The target is human gamma-glutamylcyclotransferase.

Target sequence: MANSGCKDVTGPDEESFLYFAYGSNLLTERIHLRNPSAAFFCVARLQDFKLDFGNSQGKTSQTWHGGIATIFQSPGDEVWGVVWKMNKSNLNSLDEQEGVKSGMYVVIEVKVATQEGKEITCRSYLMTNYESAPPSPQYKKIICMGAKENGLPLEYQEKLKAIEPNDYTGKVSEEIEDIIKKGETQTL

Starting nanobody, numbered sequentially along the chain: DVQLVESGGGLVQAGGSLRLSCAASGFTFSTTPMYWGRQAPGKGREWVSGIFTPQGMKAYASSVKGRFTISRDNAKNTLYLQMNNLKPEDTALYYCARRDERSPSRGAIYWGQGTQVTVSS

Structure prediction before any mutation:
């Protein structure tokens, strides 16, 4: 997976925007479930922020049965993610998927840096009101799979693997269970 | 002693503009993310906008995006909210706030007294 920098493109045009993902949308197959035209742009880091997991507005995700990803300002820390190139016609749909109208997440414009140090501006999302809570094992697995697939730094991948999940033993959606199963049965 | 003092509210007709200010003291303003919230009559407090450090990244509630602009002047320890194309539903008491850096999982814990914005139809 050669995602150490931006693809050889000039960035977004008048019909597209950049989306910085740091949670389950790190995984291509996952983001494509709701956003089939999302195109990998680059791996990037958000400086002075830290990854956390929580229950937005005190509510546990019915999709994931655990805390879901957010970021908060934390000087000296960093968050790695995938930048996706998205069609502007999908902007309202992405906001809807992120629960912007209900306040589950709010939109933030972030300045992220490629591994080469080029700064790019992306749309992203964070929670302004949440209670910290561990992710479910499935949610963590999807995040780790995406980080590996798209070549986030190995040290960062180890930090993701070290996250302690909750003890949820049930299932998530069939689509997500199938994605996880594919990743676990992969052969050389 | 943390103090946040809002000003710039008032009565304005729909479609009009106001600029709110928040004078901050008692903490290192330049390294602290700052927020605006509001409380309409009979409703709970609503998060409106935030500005983060050091790069000045900004976030907005969907109800105000494109109409409101948050900014800060670190030399004056002052937070601003430029409000354009005001609507009657923007009528509220507006507060500036800062988050406790040690407890990111809660909303801001330091609030000002608020400044009233009333938008007439």
């Amino acid at each position: 997976m050669a995602n150490s920098g931006c693809k050889d493109v000039t960035g977004p045009d008048e019909e597209s925007f950049l989306y910085f993902a740091y949670g389950s949308n790190l995984l291509t197959e996952r983001i494509h479930l709701r956003n089939p035209s999302a195109a990998f742009f680059c791996v990037a880091r958000l400086q002075d922020f830290k990854l956390d997991f929580g229950n937005s507005q005190g509510k546990t995700s019915q999709t994931w049965h655990g805390g879901i990803a957010t970021i908060f300002q934390s000087p000296g820390d960093e968050v790695w993610g995938v930048v996706w190139k998205m069609n502007k016609s999908n902007l309202n749909s992405l906001d809807e998927q992120e629960g912007v109208k209900s306040g589950m997440y709010v939109v933030i414009e972030v300045k992220v840096a490629t591994q080469e140090g080029k700064e790019i501006t992306c749309r992203s999302y964070l929670m302004t009101n949440y209670e910290s809570a561990p992710p479910s094992p499935q949610y963590k697995k999807i995040i780790c799979m995406g980080a590996k697939e798209n070549g986030l730094p190995l040290e960062y991948q180890e930090k993701l693997k070290a996250i302690e999940p909750n003890d949820y033993t049930g299932k998530v959606s069939e689509e997500i269970e199938d994605i996880i199963k594919k990743g676990e049965t992969q052969t050389l | 002693d943390v103090q946040l003092v809002e000003s710039g509210g008032g009565l304005v007709q729909a479609g009009g503009s106001l600029r709110l200010s928040c004078a901050a003291s008692g903490f290192t303003f330049s390294t602290t993310p700052m927020y605006w919230g509001r409380q309409a009559p009979g409703k709970g407090r609503e998060w409106v906008s935030g500005i983060f450090t050091p790069q000045g990244m900004k976030a907005y509630a969907s109800s105000v995006k494109g109409r409101f602009t948050i900014s800060r002047d670190n030399a004056k320890n002052t937070l601003y909210l430029q409000m354009n194309n005001l609507k009657p539903e923007d009528t509220a008491l507006y507060y500036c706030a800062r988050r406790d850096e040690r407890s990111p999982s809660r909303g801001a814990i330091y609030w000002g007294q608020g400044t009233q914005v009333t938008v007439s139809s």

All structures and effects on binding described here are computed predictions, not measurements.

With isoleucine in place of Met57, in the binder's CDR2, the target is predicted to be bound worse than by the starting design, our first baseline. Methionine lies against target residues Leu46, Phe49, Ile108, Val110 and Lys111, while the shorter, branched isoleucine keeps only Phe49 and Val110. Elsewhere, binder Phe52 leaves target Ile108, and binder Lys65 nears the similarly charged target Arg123. New hydrogen bonds to target Gln73 apparently do not compensate, and the baseline stands.

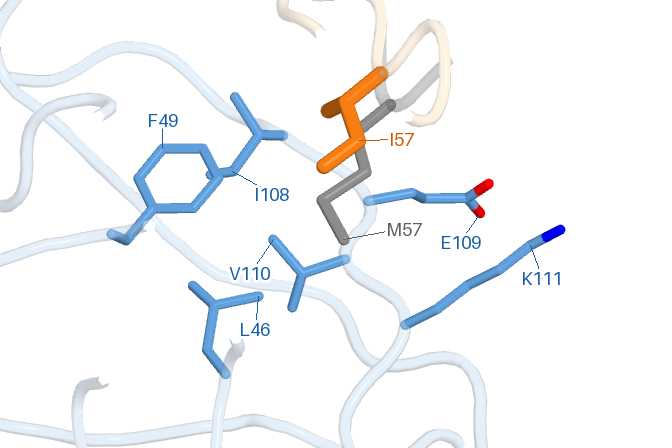
Isoleucine (orange) in place of Met57 (gray), with target Leu46, Phe49 and Ile108 through Lys111 in blue. Here and below, any dashes link polar atoms that lie close in one sampled model; only those that persist from model to model count as bonds in the text.

Predicted affinity with serine in place of Gly107, in CDR3, turns out about the same. Glycine only grazes target Thr128 and Asn129, and serine just as lightly brushes Asn129, Tyr130 and Glu131. Neither small residue engages this surface much, which may be why the exchange matters little. Glycine stays.

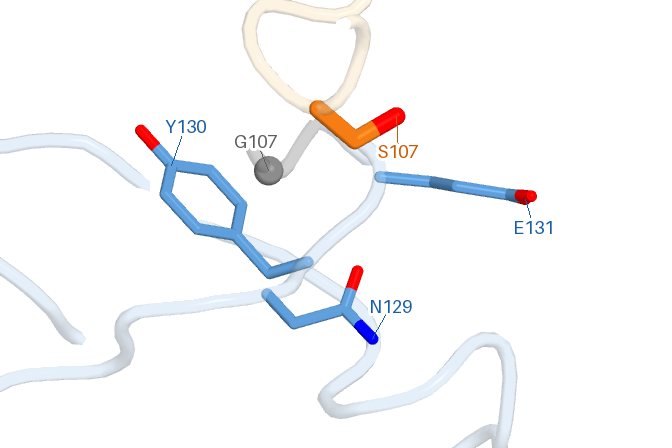
Serine in place of Gly107 near target Asn129, Tyr130 and Glu131, with the old binder overlaid on the new pose.

Applied to this binder, alanine in place of Pro33, in CDR1, is predicted to benefit binding. Proline rests against target Gln73, whereas alanine hardly reaches it, so the contacts do not explain the gain. Removing proline's ring may let the backbone settle more comfortably. This variant becomes the baseline.

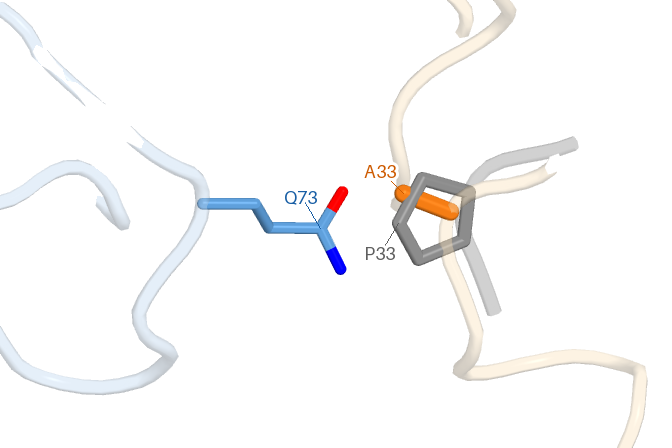
Alanine in place of Pro33, beside target Gln73.

As far as modelled binding goes, aspartate in place of Gln55, in CDR2, is strongly detrimental. In the baseline, glutamine makes only glancing contact with target Lys111. An acid might seem a natural partner for that lysine, but the variant cannot be placed reliably on the target, leaving no new contacts to interpret. Gln55 is retained.

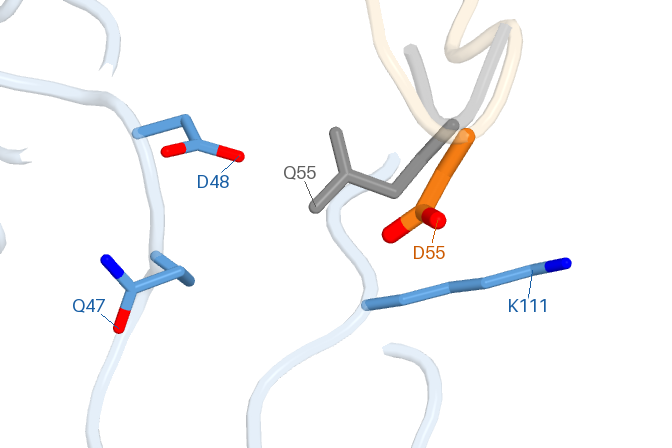
Aspartate in place of Gln55, with target Gln47, Asp48 and Lys111.

The computed effect of isoleucine in place of Met57, now alongside Ala33, is favorable. Isoleucine again gives up target Leu46 and Lys111, but this time holds Ile108 as well as Phe49 and Val110, a hydrophobic patch suited to its nonpolar side chain. Binder Gln55 gains a hydrogen bond to the backbone of target Lys111, although binder Phe52 and Ala59 lose touch with target Ile108. Only position 33 distinguishes this variant from the earlier isoleucine one, so an edit's value can depend on another loop. The baseline now carries Ala33 and Ile57.

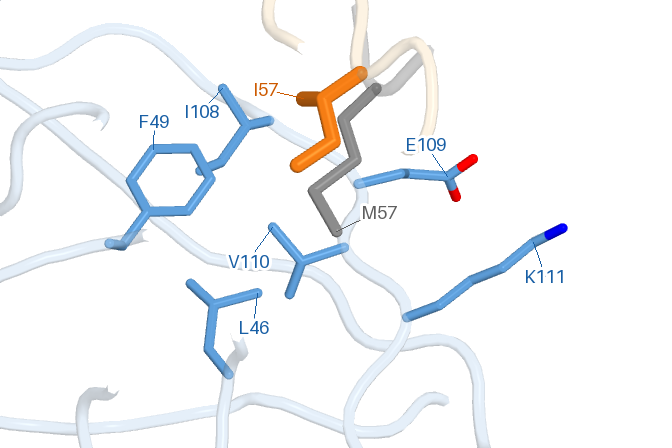
Isoleucine in place of Met57, with target Leu46, Phe49 and Ile108 through Lys111.

With phenylalanine in place of Gln55, the target is expected to be bound far worse than by the baseline. Glutamine now lies along target Lys111 and hydrogen bonds to its backbone. A bulky aromatic ring cannot supply that bond, a possible reason why no dependable binding arrangement emerges. The edit is dropped.

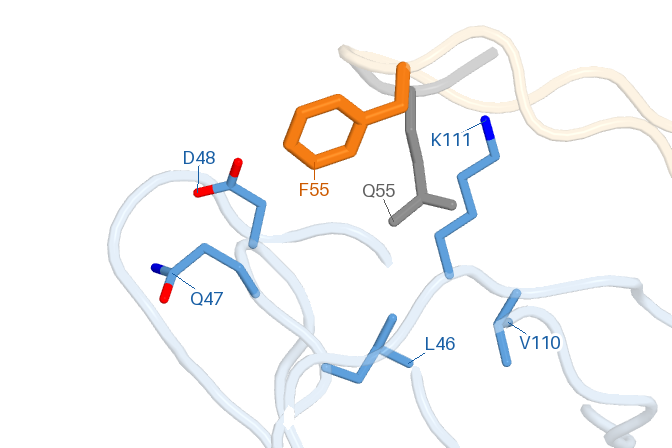
Phenylalanine in place of Gln55, with target Leu46, Gln47, Asp48, Val110 and Lys111.

Computed affinity with glutamate in place of Gln55 comes out far lower, and the binder's placement is again uncertain. Glutamate has nearly glutamine's shape, but it is charged and lacks the amide that can donate a hydrogen bond to the backbone of target Lys111. Together, the edits here suggest a need for a neutral, polar side chain, so glutamine remains.

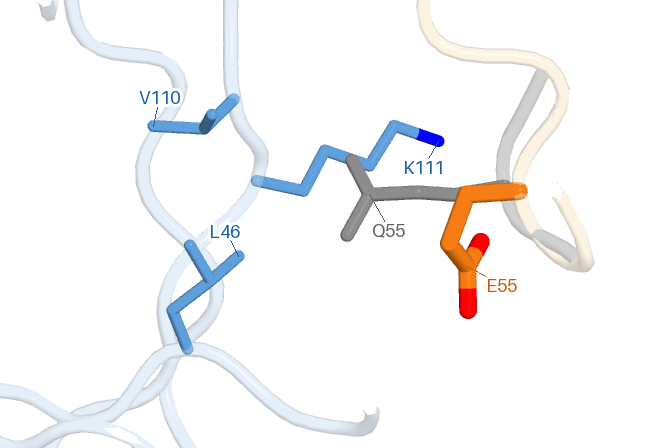
Glutamate in place of Gln55, with target Leu46, Val110 and Lys111.

In CDR1, serine in place of Thr32 is predicted to be neutral for binding. Both residues merely skim target Gln73, so threonine's extra methyl group seems dispensable. Contacts appear in CDR3, including a hydrogen bond from binder Ser105 to target Asp52, but bring no clear advantage. The baseline keeps Thr32.

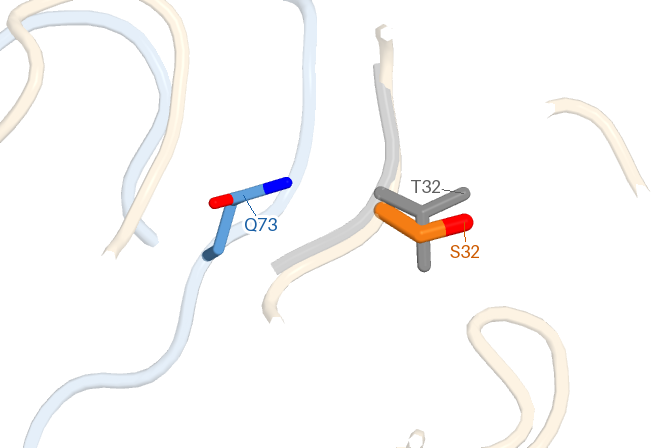
Serine in place of Thr32, beside target Gln73.

For predicted binding, proline in place of Arg106, in CDR3, is highly beneficial. Arginine forms a salt bridge with target Glu131. Proline gives this up and sits against target Asp52 and Phe72, while its binder neighbor Ser105 gains a hydrogen bond to the backbone of target Ser132. Proline's ring is a good partner for an aromatic side chain, and its rigidity may hold the loop where Ser105 can bond. Pro106 joins Ala33 and Ile57 in the baseline.

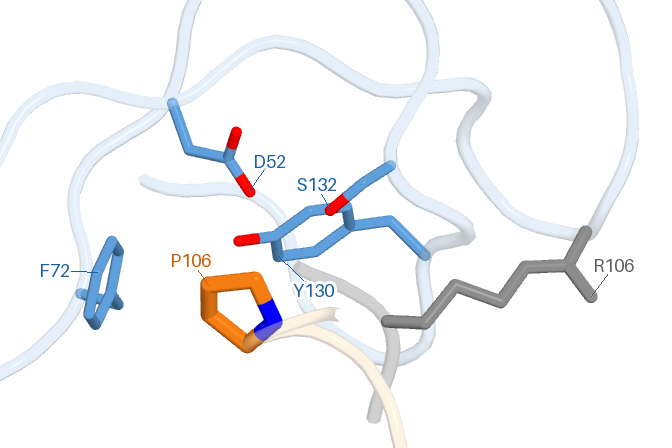
Proline in place of Arg106 near target Asp52, Phe72, Tyr130 and Ser132, with the old binder overlaid on the new pose.

The modelled effect of methionine in place of Pro106 is very unfavorable. Methionine leaves target Asp52 and Phe72 to lean on Ser132. Binder Ser105 loses its side-chain hydrogen bonds to that serine and bonds through its own backbone instead. Although binder Pro104 picks up contact with target Phe72, a long, flexible residue at 106 appears unable to preserve the loop's arrangement. Proline is kept.

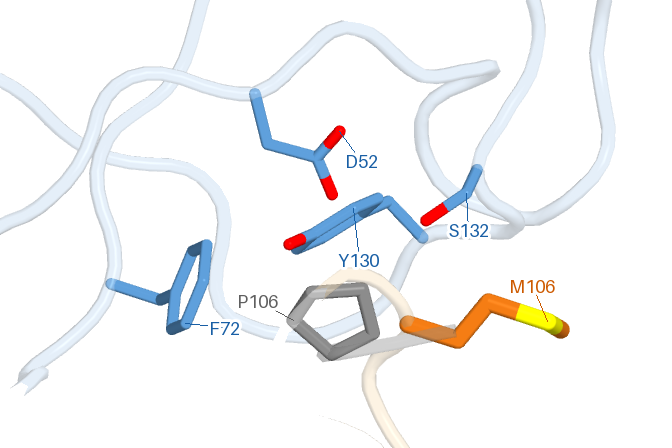
Methionine in place of Pro106, with target Asp52, Phe72, Tyr130 and Ser132.

With valine in place of Pro106, the target is predicted to be bound less well than by the baseline. Valine preserves the contacts with target Asp52 and Phe72, adds Tyr130, and hydrogen bonds through its backbone to target Ser132. Contacts alone therefore do not account for the decline. Valine may fit the site yet lack proline's restraint on the backbone, and it is not adopted.

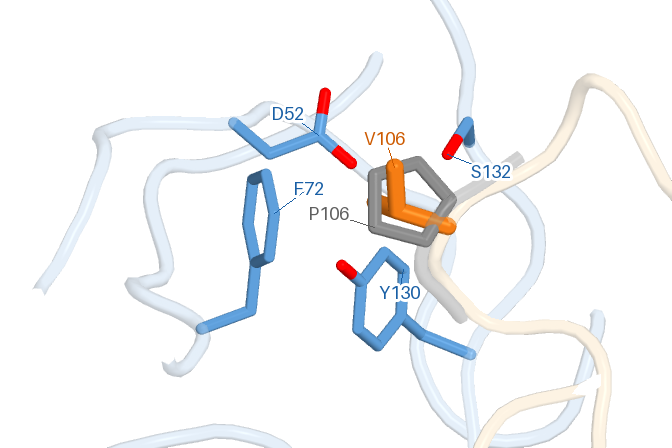
Valine in place of Pro106, with target Asp52, Phe72, Tyr130 and Ser132.

Expected affinity with leucine in place of Pro106 turns out much lower. Leucine touches target Phe72 and Tyr130 but loses Asp52, and the hydrogen bonds from binder Ser105 to target Ser132 disappear. New bonds from binder Arg99 and Glu101 do not appear to offset this. Leucine and methionine both disturb Ser105 and cost more than valine, suggesting that this position prefers a compact residue. The baseline is unchanged.

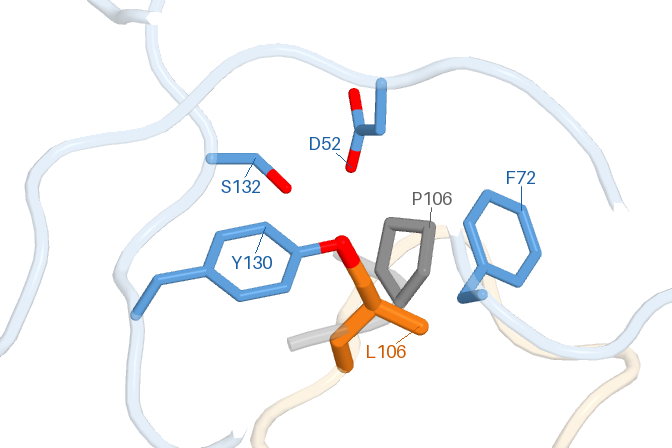
Leucine in place of Pro106, with target Asp52, Phe72, Tyr130 and Ser132.

Applied to the same baseline, isoleucine in place of Gly107 is predicted to be detrimental to binding. Isoleucine presses against target Tyr130, which glycine scarcely meets. However, binder Ser105 loses its hydrogen bonds to target Ser132, and binder Ala33 loses the contact it makes with target Gln73 in this baseline. Since serine was tolerated here in the starting design, bulk may be what unsettles the loop. Gly107 stays.

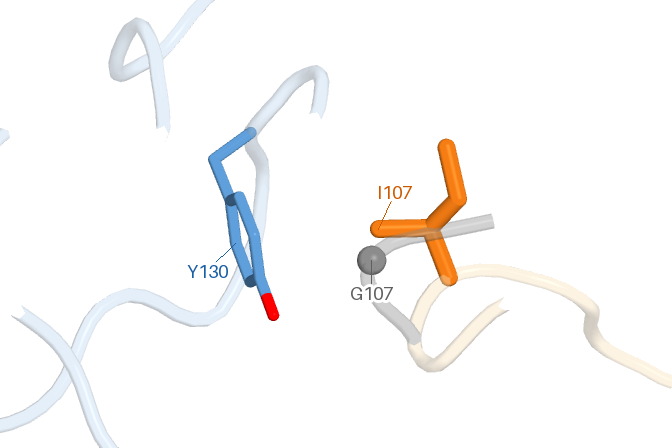
Isoleucine in place of Gly107, beside target Tyr130.

As far as computed binding goes, lysine in place of Thr31, in CDR1, is essentially neutral. Either residue hydrogen bonds to target Gln73 through its backbone, which probably explains why such different side chains fare alike. The edit is not carried forward.

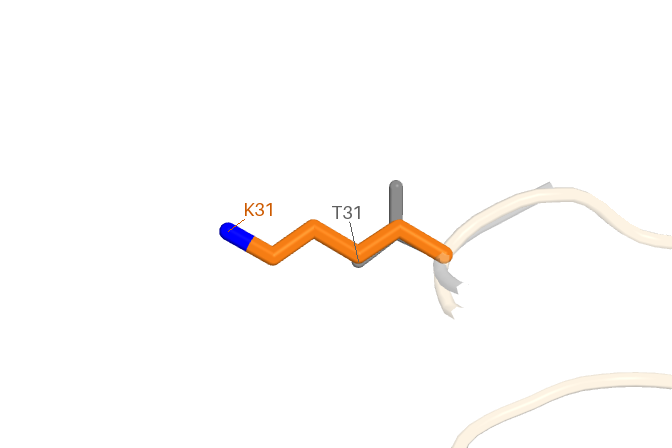
Lysine in place of Thr31, with no target residue near enough to be drawn.

The best design overall combines Ala33, Ile57 and Pro106. It is predicted to bind far better than the starting nanobody, and its interface is modelled with confidence.

Final sequence: DVQLVESGGGLVQAGGSLRLSCAASGFTFSTTAMYWGRQAPGKGREWVSGIFTPQGIKAYASSVKGRFTISRDNAKNTLYLQMNNLKPEDTALYYCARRDERSPSPGAIYWGQGTQVTVSS

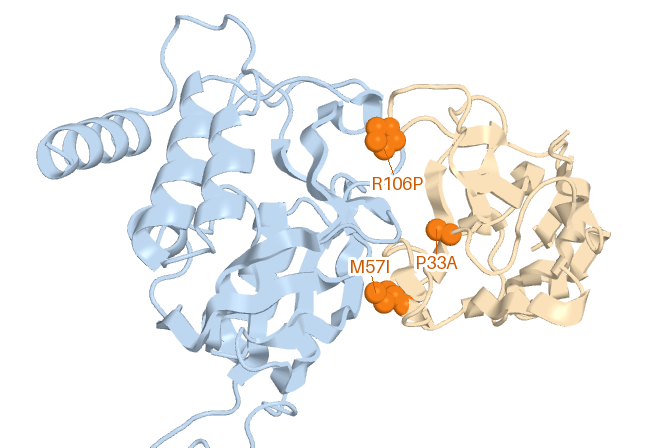
The final complex, with the target pale blue, the binder pale orange and the side chains that differ from the start as orange spheres.

Against this target, the predictions favor hydrophobic contact with its strands, supported by well-placed hydrogen bonds. Binder Ile57 covers target Phe49, Ile108 and Val110, binder Phe52 meets target Phe49 and Leu126, and framework Trp47 rests on target Val106 and Thr128. Binder Thr53 and the backbone at position 31 hydrogen bond to target Gln73. Beside them, alanine is preferred to proline at 33, and Ile57 is favored only with that alanine present.

At binder position 55, the predictions favor glutamine's neutral amide facing the backbone of target Lys111. In CDR3, they favor a compact, rigid proline at 106 against target Asp52 and Phe72, a serine at 105 bonding to target Ser132, and a small residue at 107. Binder positions 31 and 32 tolerate the edits tried. The changes predicted to be worth avoiding are acidic or aromatic residues at 55, larger or more flexible residues at 106, and bulk at 107, even when it adds a contact.